# Nanobody designs against a putative oxidoreductase from Corynebacterium

Target: MKSKNCFRPFRNLFVRRILLAMTDPTPTSCQQAAFRDIFRGHPAGVALITATVDGEPAGITVSSVASLSLDPLSISFSLMKRTGSAERILRSRSQLVHFLSDAQSSIARSFAQSSADRFSESQGWQLAETGEPLLADARAVLRVHILDAARAGESTLIAAEVTDVLKAPDPAHPEDDIPALIFKDRRYFSSAQLKSD

Starting nanobody, numbered sequentially like the target: EVQLVESGGGLVQAGGSLRLSCAASGRTSLILAVGWFRQAPGKERTFVARIAAHDGSTYYADSVKGRFTISRDNAKNTVYLQMNSLKPEDTAIYYCAAKYLLKSPGKFAYWGQGTQVTVSS

The predicted pose of the binder on its target:
């Protein structure tokens, strides 16, 4: 049996009070580990956000895109930093949100970490009329602009209004839907591997 | 993957005007920005002006601000540099350059062969 690395909350508070006065770690570090374990197992759809500012392209892979509102038509997503590509996205006038297919895990990896393998010939890039790098073979593509942003530590939670739908699934032909890229347990999966009830 | 050809250079008297053209060919749909640089004899190449492809935003070196105007004609895939109030210090070979999405996108990766501008006093 594996032992836990963290103190259990509210277990014998008198003894814990004495021990905490003499030792570290803090309760926050234990909670951070549990928090990371929870989200590691939480399956998420994978998206790629792109923008161009002053002729400088940017792209970031995220797994945080959610529907927000139909009026205004809006989404939310978060960025973990405010530097580099994230800084360009935050100050851009418009962004593309690519909902990635199960065939696009290599591109997703390239834009998830600092990497020299971005915007390469083999990745199939175009430029949208508004200047953002475009993956036309993504499952779906939205153009958005940022409505508001809220800071939490180094991260930024963004609300963005949808200004255009560049590609969408055809509801009349759901059999033609492109399988989605899913991220879970540090691994990529295809939504085609899911079983429905 | 793109080629750039400058034209419009020549000899002009101080205080005069000249318009340079930069014609782009090849896969121009992936051009992010077009810029002008210049190189005086025995000196390093220096930035002059840049225009972004997507929104037409411009940026100028301080030495040319107010005298030079960069513009574009998308139908002709051509970028222009209108040079007014020319000074002998503007004498240089002028190079057109492009930023391209698929090759060093943060840098000007494609260059023309240059056109000579000579401003006589």
């Amino acid at each position: 049996m594996k032992s836990k690395n963290c103190f259990r909350p509210f277990r014998n508070l008198f003894v814990r009070r004495i021990l905490l006065a003499m030792t570290d770690p803090t309760p926050t570090s234990c909670q951070q580990a549990a928090f990371r374990d929870i989200f590691r197992g939480h399956p998420a759809g994978v998206a790629l956000i792109t923008a161009t500012v002053d002729g400088e392209p940017a792209g970031i892979t995220v797994s945080s895109v959610a529907s927000l509102s139909l009026d205004p038509l809006s989404i939310s997503f978060s960025l973990m930093k405010r530097t580099g590509s994230a800084e360009r996205i935050l100050r851009s006038r418009s962004q593309l949100v690519h909902f990635l297919s199960d065939a696009q895990s290599s591109i997703a990896r390239s834009f998830a970490q600092s990497s020299a393998d971005r915007f390469s010939e083999s990745q199939g890039w175009q430029l949208a009329e508004t200047g953002e790098p475009l993956l036309a073979d993504a499952r779906a593509v939205l153009r958005v602009h940022i409505l508001d942003a809220a800071r939490a530590g180094e991260s930024t939670l963004i609300a963005a209004e949808v200004t255009d739908v560049l590609k969408a699934p055809d509801p009349a032909h759901p059999e033609d839907d492109i399988p989605a890229l899913i991220f879970k347990d540090r691994r990529y999966f295809s939504s085609a591997q899911l079983k429905s009830d | 993957e793109v080629q750039l050809v400058e034209s419009g250079g020549g000899l002009v008297q101080a205080g005069g005007s000249l318009r340079l053209s930069c014609a782009a060919s090849g896969r121009t749909s992936l051009i992010l920005a077009v810029g002008w640089f210049r190189q005086a004899p025995g000196k390093e190449r220096t930035f002059v002006a840049r225009i972004a492809a997507h929104d037409g935003s411009t940026y100028y070196a301080d030495s040319v601000k107010g005298r030079f105007t960069i513009s574009r004609d998308n139908a002709k895939n051509t970028v222009y540099l209108q040079m007014n109030s020319l000074k002998p210090e503007d004498t240089a070979i002028y190079y057109c350059a492009a930023k391209y999405l698929l090759k060093s996108p943060g840098k000007f990766a494609y260059w023309g062969q240059g056109t000579q501008v000579t401003v006589s006093s």

All structures and effects described here come from a prediction model, so real binding may differ.

## Design 1: L101->G

Would L101->G in the binder's CDR3 strengthen its grip on the target?

Prediction: No, it greatly weakens the grip. L101 sits against target P57, F119, W125, L127 and P133, a largely hydrophobic patch. With glycine, the model finds no reliable binding position, probably because there is no side chain to cover that patch. The starting sequence remains the working design.

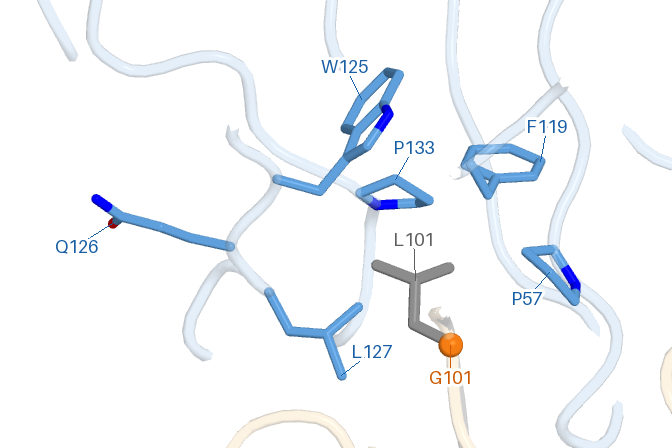
L101->G overlaid on the earlier pose near target P57, F119 and W125, with the old side chain gray, the new one orange and target residues blue. In every panel, a dashed line is a polar contact in that particular model; the discussion ignores those that don't recur across predictions.

## Design 2: L30->R and L32->R

Do L30->R and L32->R in CDR1 strengthen or weaken the complex?

Prediction: They weaken it greatly. Binder L30 rests on target Q126, and L32 on target G55, P57 and L127. With arginines there, the binder's placement becomes uncertain. Long, charged side chains may suit these close contacts poorly, though either replacement could be responsible. Neither is kept.

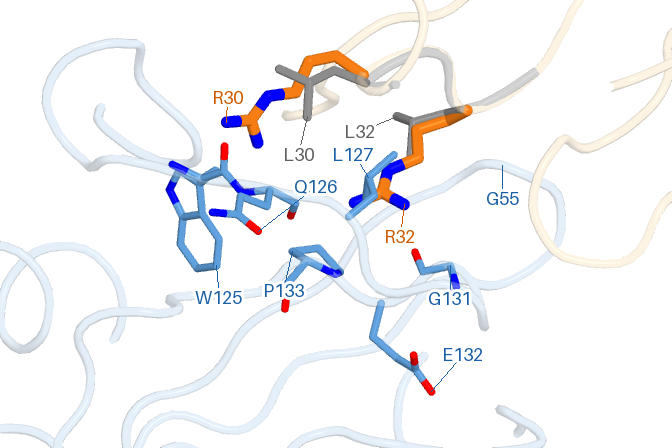
L30->R and L32->R overlaid on the earlier pose near target G55, Q126 and L127.

## Design 3: L32->R

Does L32->R alone compromise binding?

Prediction: Yes, severely. Again no dependable pose emerges, so this replacement is enough to do the damage. The nonpolar surface of target P57 and L127 probably accommodates leucine much better than a charge that must shed water. L32 stays.

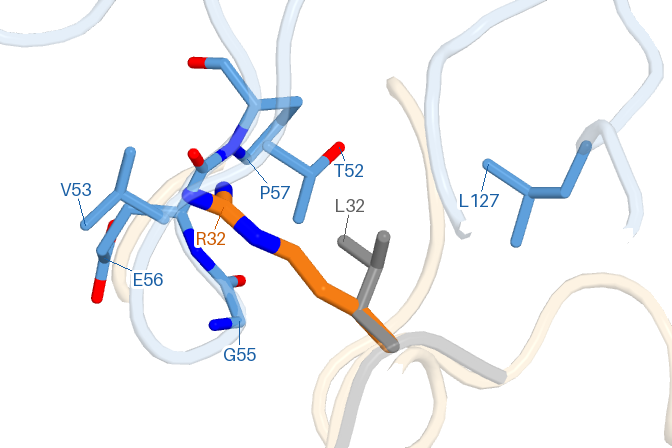
L32->R overlaid on the earlier pose beside target G55, P57 and L127.

## Design 4: D55->E and S57->D

Would D55->E and S57->D in CDR2 tighten the grip?

Prediction: Yes, they strengthen binding. Binder D55 has no lasting contact, whereas the longer E55 brushes target T52, V53, D54, R93 and T130. Binder S57 only grazes target D54; its successor, D57, forms a salt bridge with target R93. Binder H54 also gains contact with target L127.

The new charge pair may outweigh repulsion between binder D57 and nearby target D54, but neither replacement is tested alone. This becomes the working design.

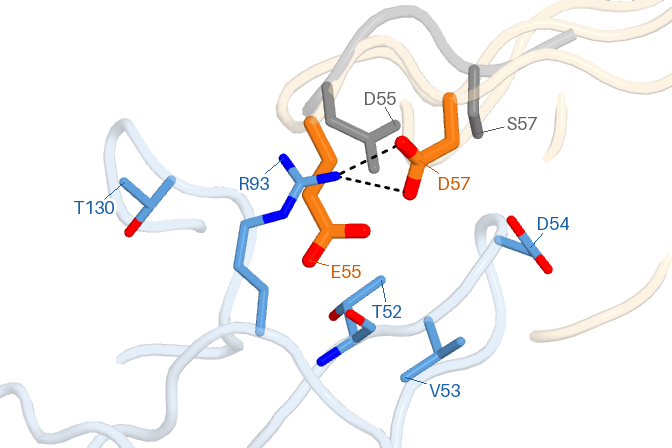
D55->E and S57->D near target D54, R93 and T130.

## Design 5: S29->V, L32->F and L102->S

Do S29->V and L32->F in CDR1, with L102->S in CDR3, strengthen or weaken the complex?

Prediction: They weaken it sharply. In the working design, S29 skims target L127, L32 meets target G55, P57 and L127, and L102 lies against target S120, E121 and W125. The variant has no convincing pose. Serine may cover the tryptophan too little, and phenylalanine may crowd its site, but the causes cannot be separated. All three are dropped.

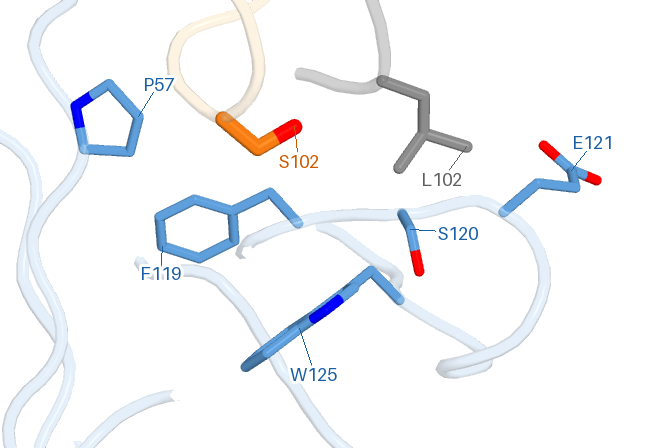
L102->S overlaid on the earlier pose near target S120, E121 and W125.

## Design 6: L30->F, I31->A and H54->L

Do L30->F and I31->A in CDR1, with H54->L in CDR2, compromise binding?

Prediction: Yes, badly. Binder L30 contacts target Q126, and I31 lightly touches target L127. Binder H54 rests on target L127, E129 and G131 and hydrogen-bonds to the E129 backbone. The model cannot place the variant with confidence. Leucine's side chain cannot make that hydrogen bond, which is one possible cause. The working design stands.

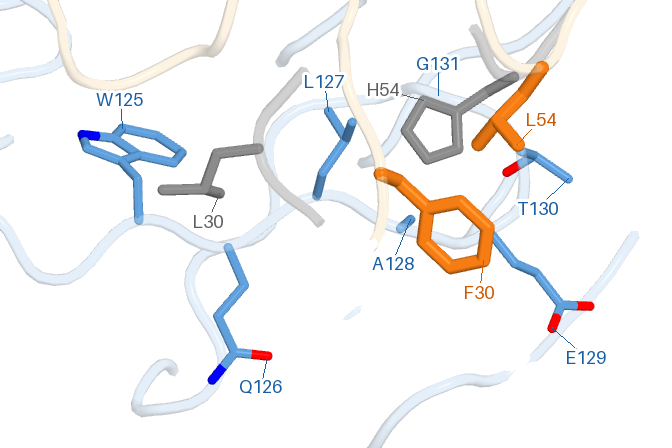
H54->L and L30->F near target Q126, L127, E129 and G131.

## Design 7: L30->I

Would L30->I in CDR1 strengthen the grip?

Prediction: No, it weakens it greatly. Isoleucine keeps leucine's contact with target Q126 and adds target L127, so the contacts do not explain the loss. Its branch lies closer to the backbone and might strain the loop. L30 is retained.

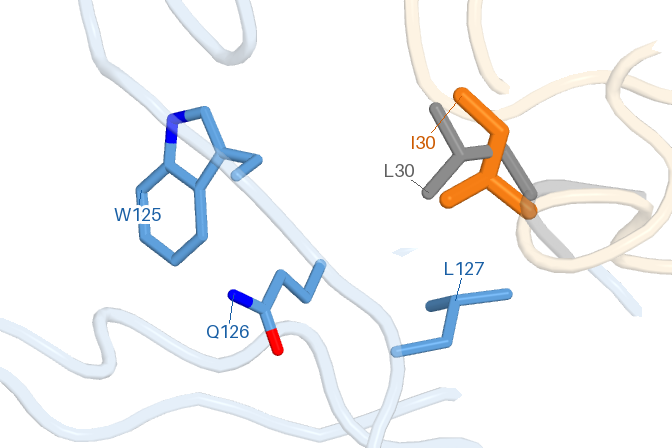
L30->I beside target W125, Q126 and L127.

## Design 8: G106->Y

Does G106->Y in CDR3 strengthen or weaken the complex?

Prediction: It strengthens it. Glycine only skirts target G55, E56 and P57. Tyrosine packs against target E56, P57 and R88 and hydrogen-bonds to the P57 backbone, while binder P105 loses contact with target F119. A broad ring with a polar tip seems to suit this mixed surface. Y106 joins the working design.

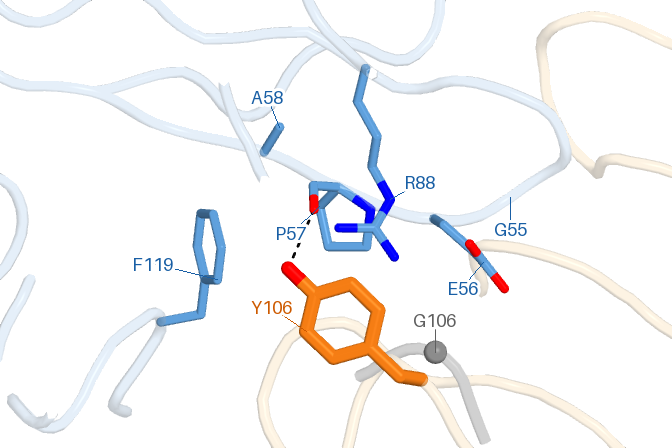
G106->Y beside target E56, P57 and R88.

## Design 9: I31->L and E55->L

Do I31->L in CDR1 and E55->L in CDR2 compromise binding?

Prediction: Yes, binding is weaker. Position 31 only brushes target L127 with either side chain. Binder E55, now resting on target T52, gives way to a leucine against target R93 and T130. Binder H54 gains target T130, and L102 loses target F119. Leucine may suit these polar neighbors less well than glutamate, though I31->L could contribute. Neither is carried forward.

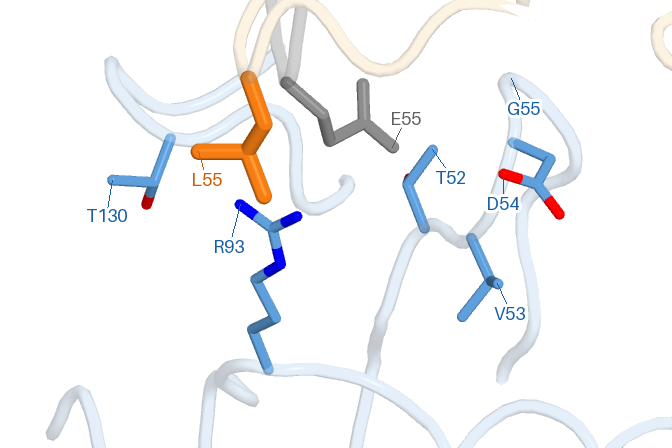
E55->L near target T52, R93 and T130.

## Design 10: E55->D, L102->F and Y106->F

Would E55->D in CDR2, with L102->F and Y106->F in CDR3, improve the grip?

Prediction: No, the grip is far weaker. The shorter binder D55 loses target T52 and finds no steady partner. F102 keeps target S120, E121 and W125 but loses F119. F106 keeps target E56 and P57 but loses R88 and the backbone hydrogen bond, consistent with its missing hydroxyl. Binder L101 also leaves target P133. These losses may add up, and the working design is unchanged.

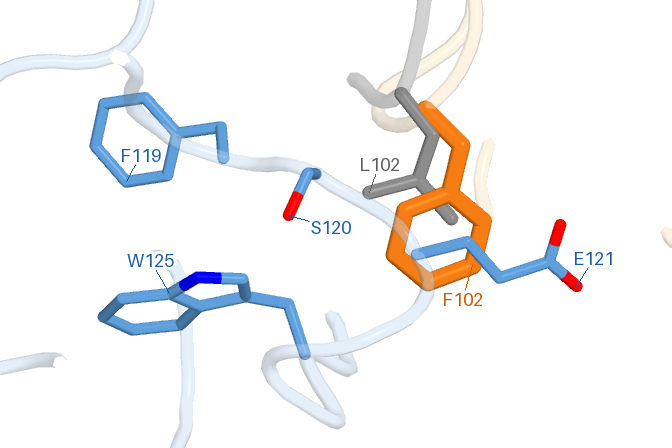
L102->F beside target F119, S120, E121 and W125.

## Design 11: E55->N and K99->H

Do E55->N in CDR2 and K99->H in CDR3 strengthen or weaken the complex?

Prediction: They weaken it greatly. Binder E55 contacts target T52, and K99 forms a salt bridge with target E56. The variant lacks a trustworthy pose. Histidine, shorter and mostly uncharged, probably cannot sustain the bridge, although asparagine may share the blame. Both are discarded.

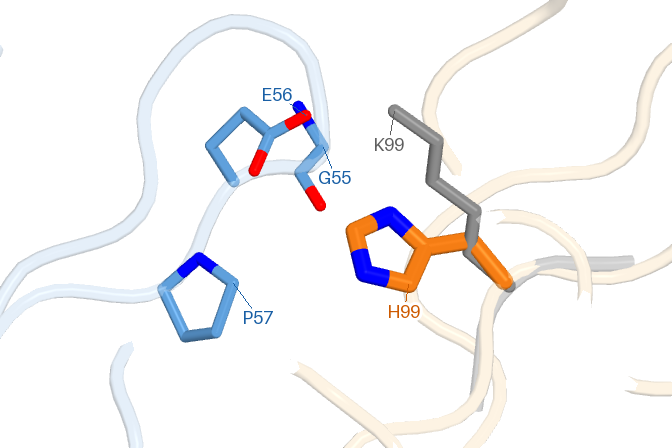
K99->H near target G55, E56 and P57.

## Design 12: L32->F, R50->W and L102->S

Do L32->F in CDR1, R50->W in CDR2 and L102->S in CDR3 compromise binding?

Prediction: Yes, severely. Binder R50 only grazes target D54, but L32 covers target G55, P57 and L127, and L102 covers target F119, S120, E121 and W125. The variant's position is unresolved. L32->F and L102->S also occur in design 5, casting suspicion on them without isolating either. Nothing is kept.

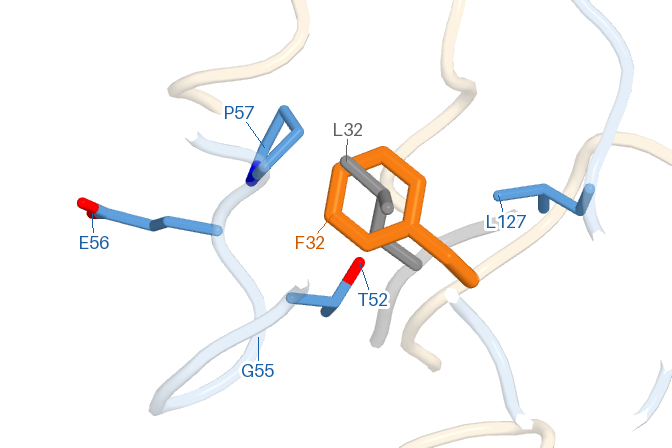
L32->F near target G55, P57 and L127.

## Design 13: L32->Q and L102->H

Would L32->Q in CDR1 and L102->H in CDR3 strengthen the grip?

Prediction: No, they weaken it sharply. Q32 retains target G55 and P57 but loses L127. H102 retains target S120 and E121, trading packing on F119 and W125 for a hydrogen bond to the W125 backbone. Binder L101 loses target P133. The new bond apparently cannot repay the lost hydrophobic contact, and both leucines stay.

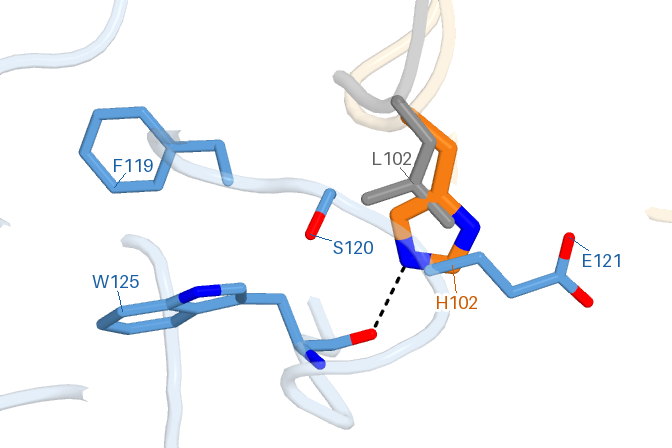
L102->H beside target F119, E121 and W125.

## Design 14: L32->M, A53->I and A109->S

Do L32->M in CDR1, A53->I in CDR2 and A109->S in CDR3 strengthen or weaken the complex?

Prediction: They strengthen it. M32 preserves leucine's contacts with target G55, P57 and L127 and extends to T52 and E56. Binder positions 53 and 109 make no steady contact before or after. Binder H54 gains target T130, while binder E55 gains hydrogen bonds to the target G55 backbone and, through its own backbone, to target R93.

Flexible, nonpolar methionine may fit the site more fully, though the other replacements could help indirectly. All three enter the working design.

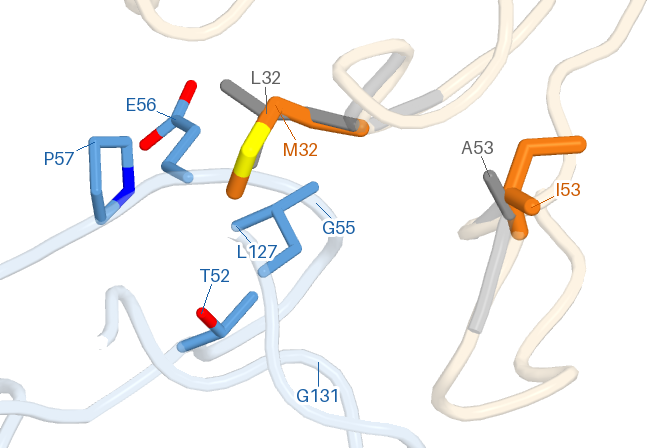
L32->M and A53->I with target T52, G55, P57 and L127.

## Design 15: L30->Q and L102->P

Do L30->Q in CDR1 and L102->P in CDR3 compromise binding?

Prediction: Yes, greatly. Q30 keeps target Q126 and adds packing and a hydrogen bond to the backbone at target L127. P102 keeps only target E121, losing F119, S120 and W125.

Binder A33 gains target G55, and L101 swaps target P57 for Q126. Binder R27 loses its salt bridge with target E121, and binder E55 its hydrogen bond to the target D54 backbone. Proline may distort CDR3, but its effect is not isolated. Neither replacement is kept.

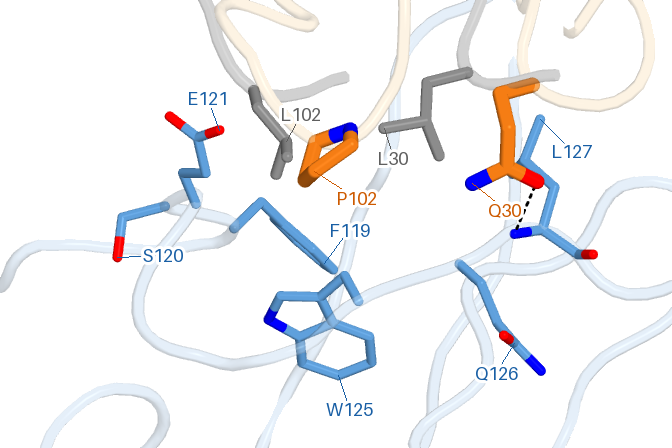
L102->P and L30->Q near target E121, W125, Q126 and L127.

## The resulting nanobody

Design 14 is the best overall, with a confidently modelled interface and far stronger predicted binding than the start. It carries L32->M, A53->I, D55->E, S57->D, G106->Y and A109->S.

Final sequence: EVQLVESGGGLVQAGGSLRLSCAASGRTSLIMAVGWFRQAPGKERTFVARIAIHEGDTYYADSVKGRFTISRDNAKNTVYLQMNSLKPEDTAIYYCAAKYLLKSPYKFSYWGQGTQVTVSS

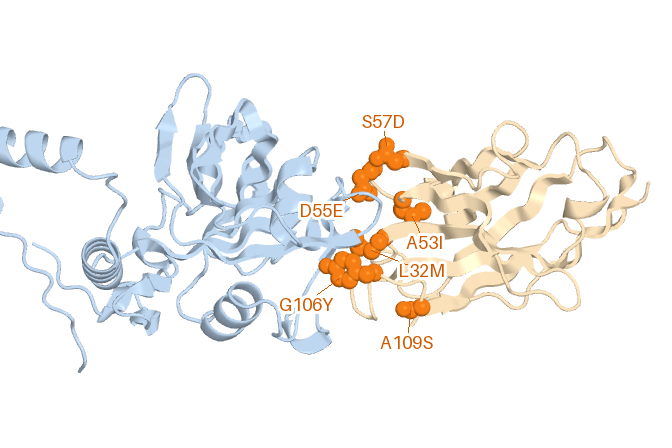
The final complex, with the target pale blue, the binder pale orange and side chains that differ from the start as orange spheres.

## What this target wants from a binder

The predictions favor a hydrophobic core, with binder L101 and L102 covering the patch around target F119 and W125, and a flexible, nonpolar M32 against target P57 and L127. They also favor leucine at binder position 30, against target Q126, and tyrosine at 106, where it both packs and hydrogen-bonds at target P57.

Around that core, the best model pairs binder R27 with target E121, binder K99 with target E56, and binder D57 with target R93. Binder E55 hydrogen-bonds to the backbone of target V53, D54 and G55, while binder H54 rests on target L127, T130 and G131.

The clearest things to avoid in the binder, each tested alone, are glycine at 101, arginine at 32 and isoleucine at 30. With less certainty, because they come in combinations, the predictions disfavor phenylalanine or glutamine at 32 and replacing H54, E55, K99, L102 or Y106. An added contact or hydrogen bond does not guarantee better predicted binding, especially when hydrophobic packing is lost elsewhere.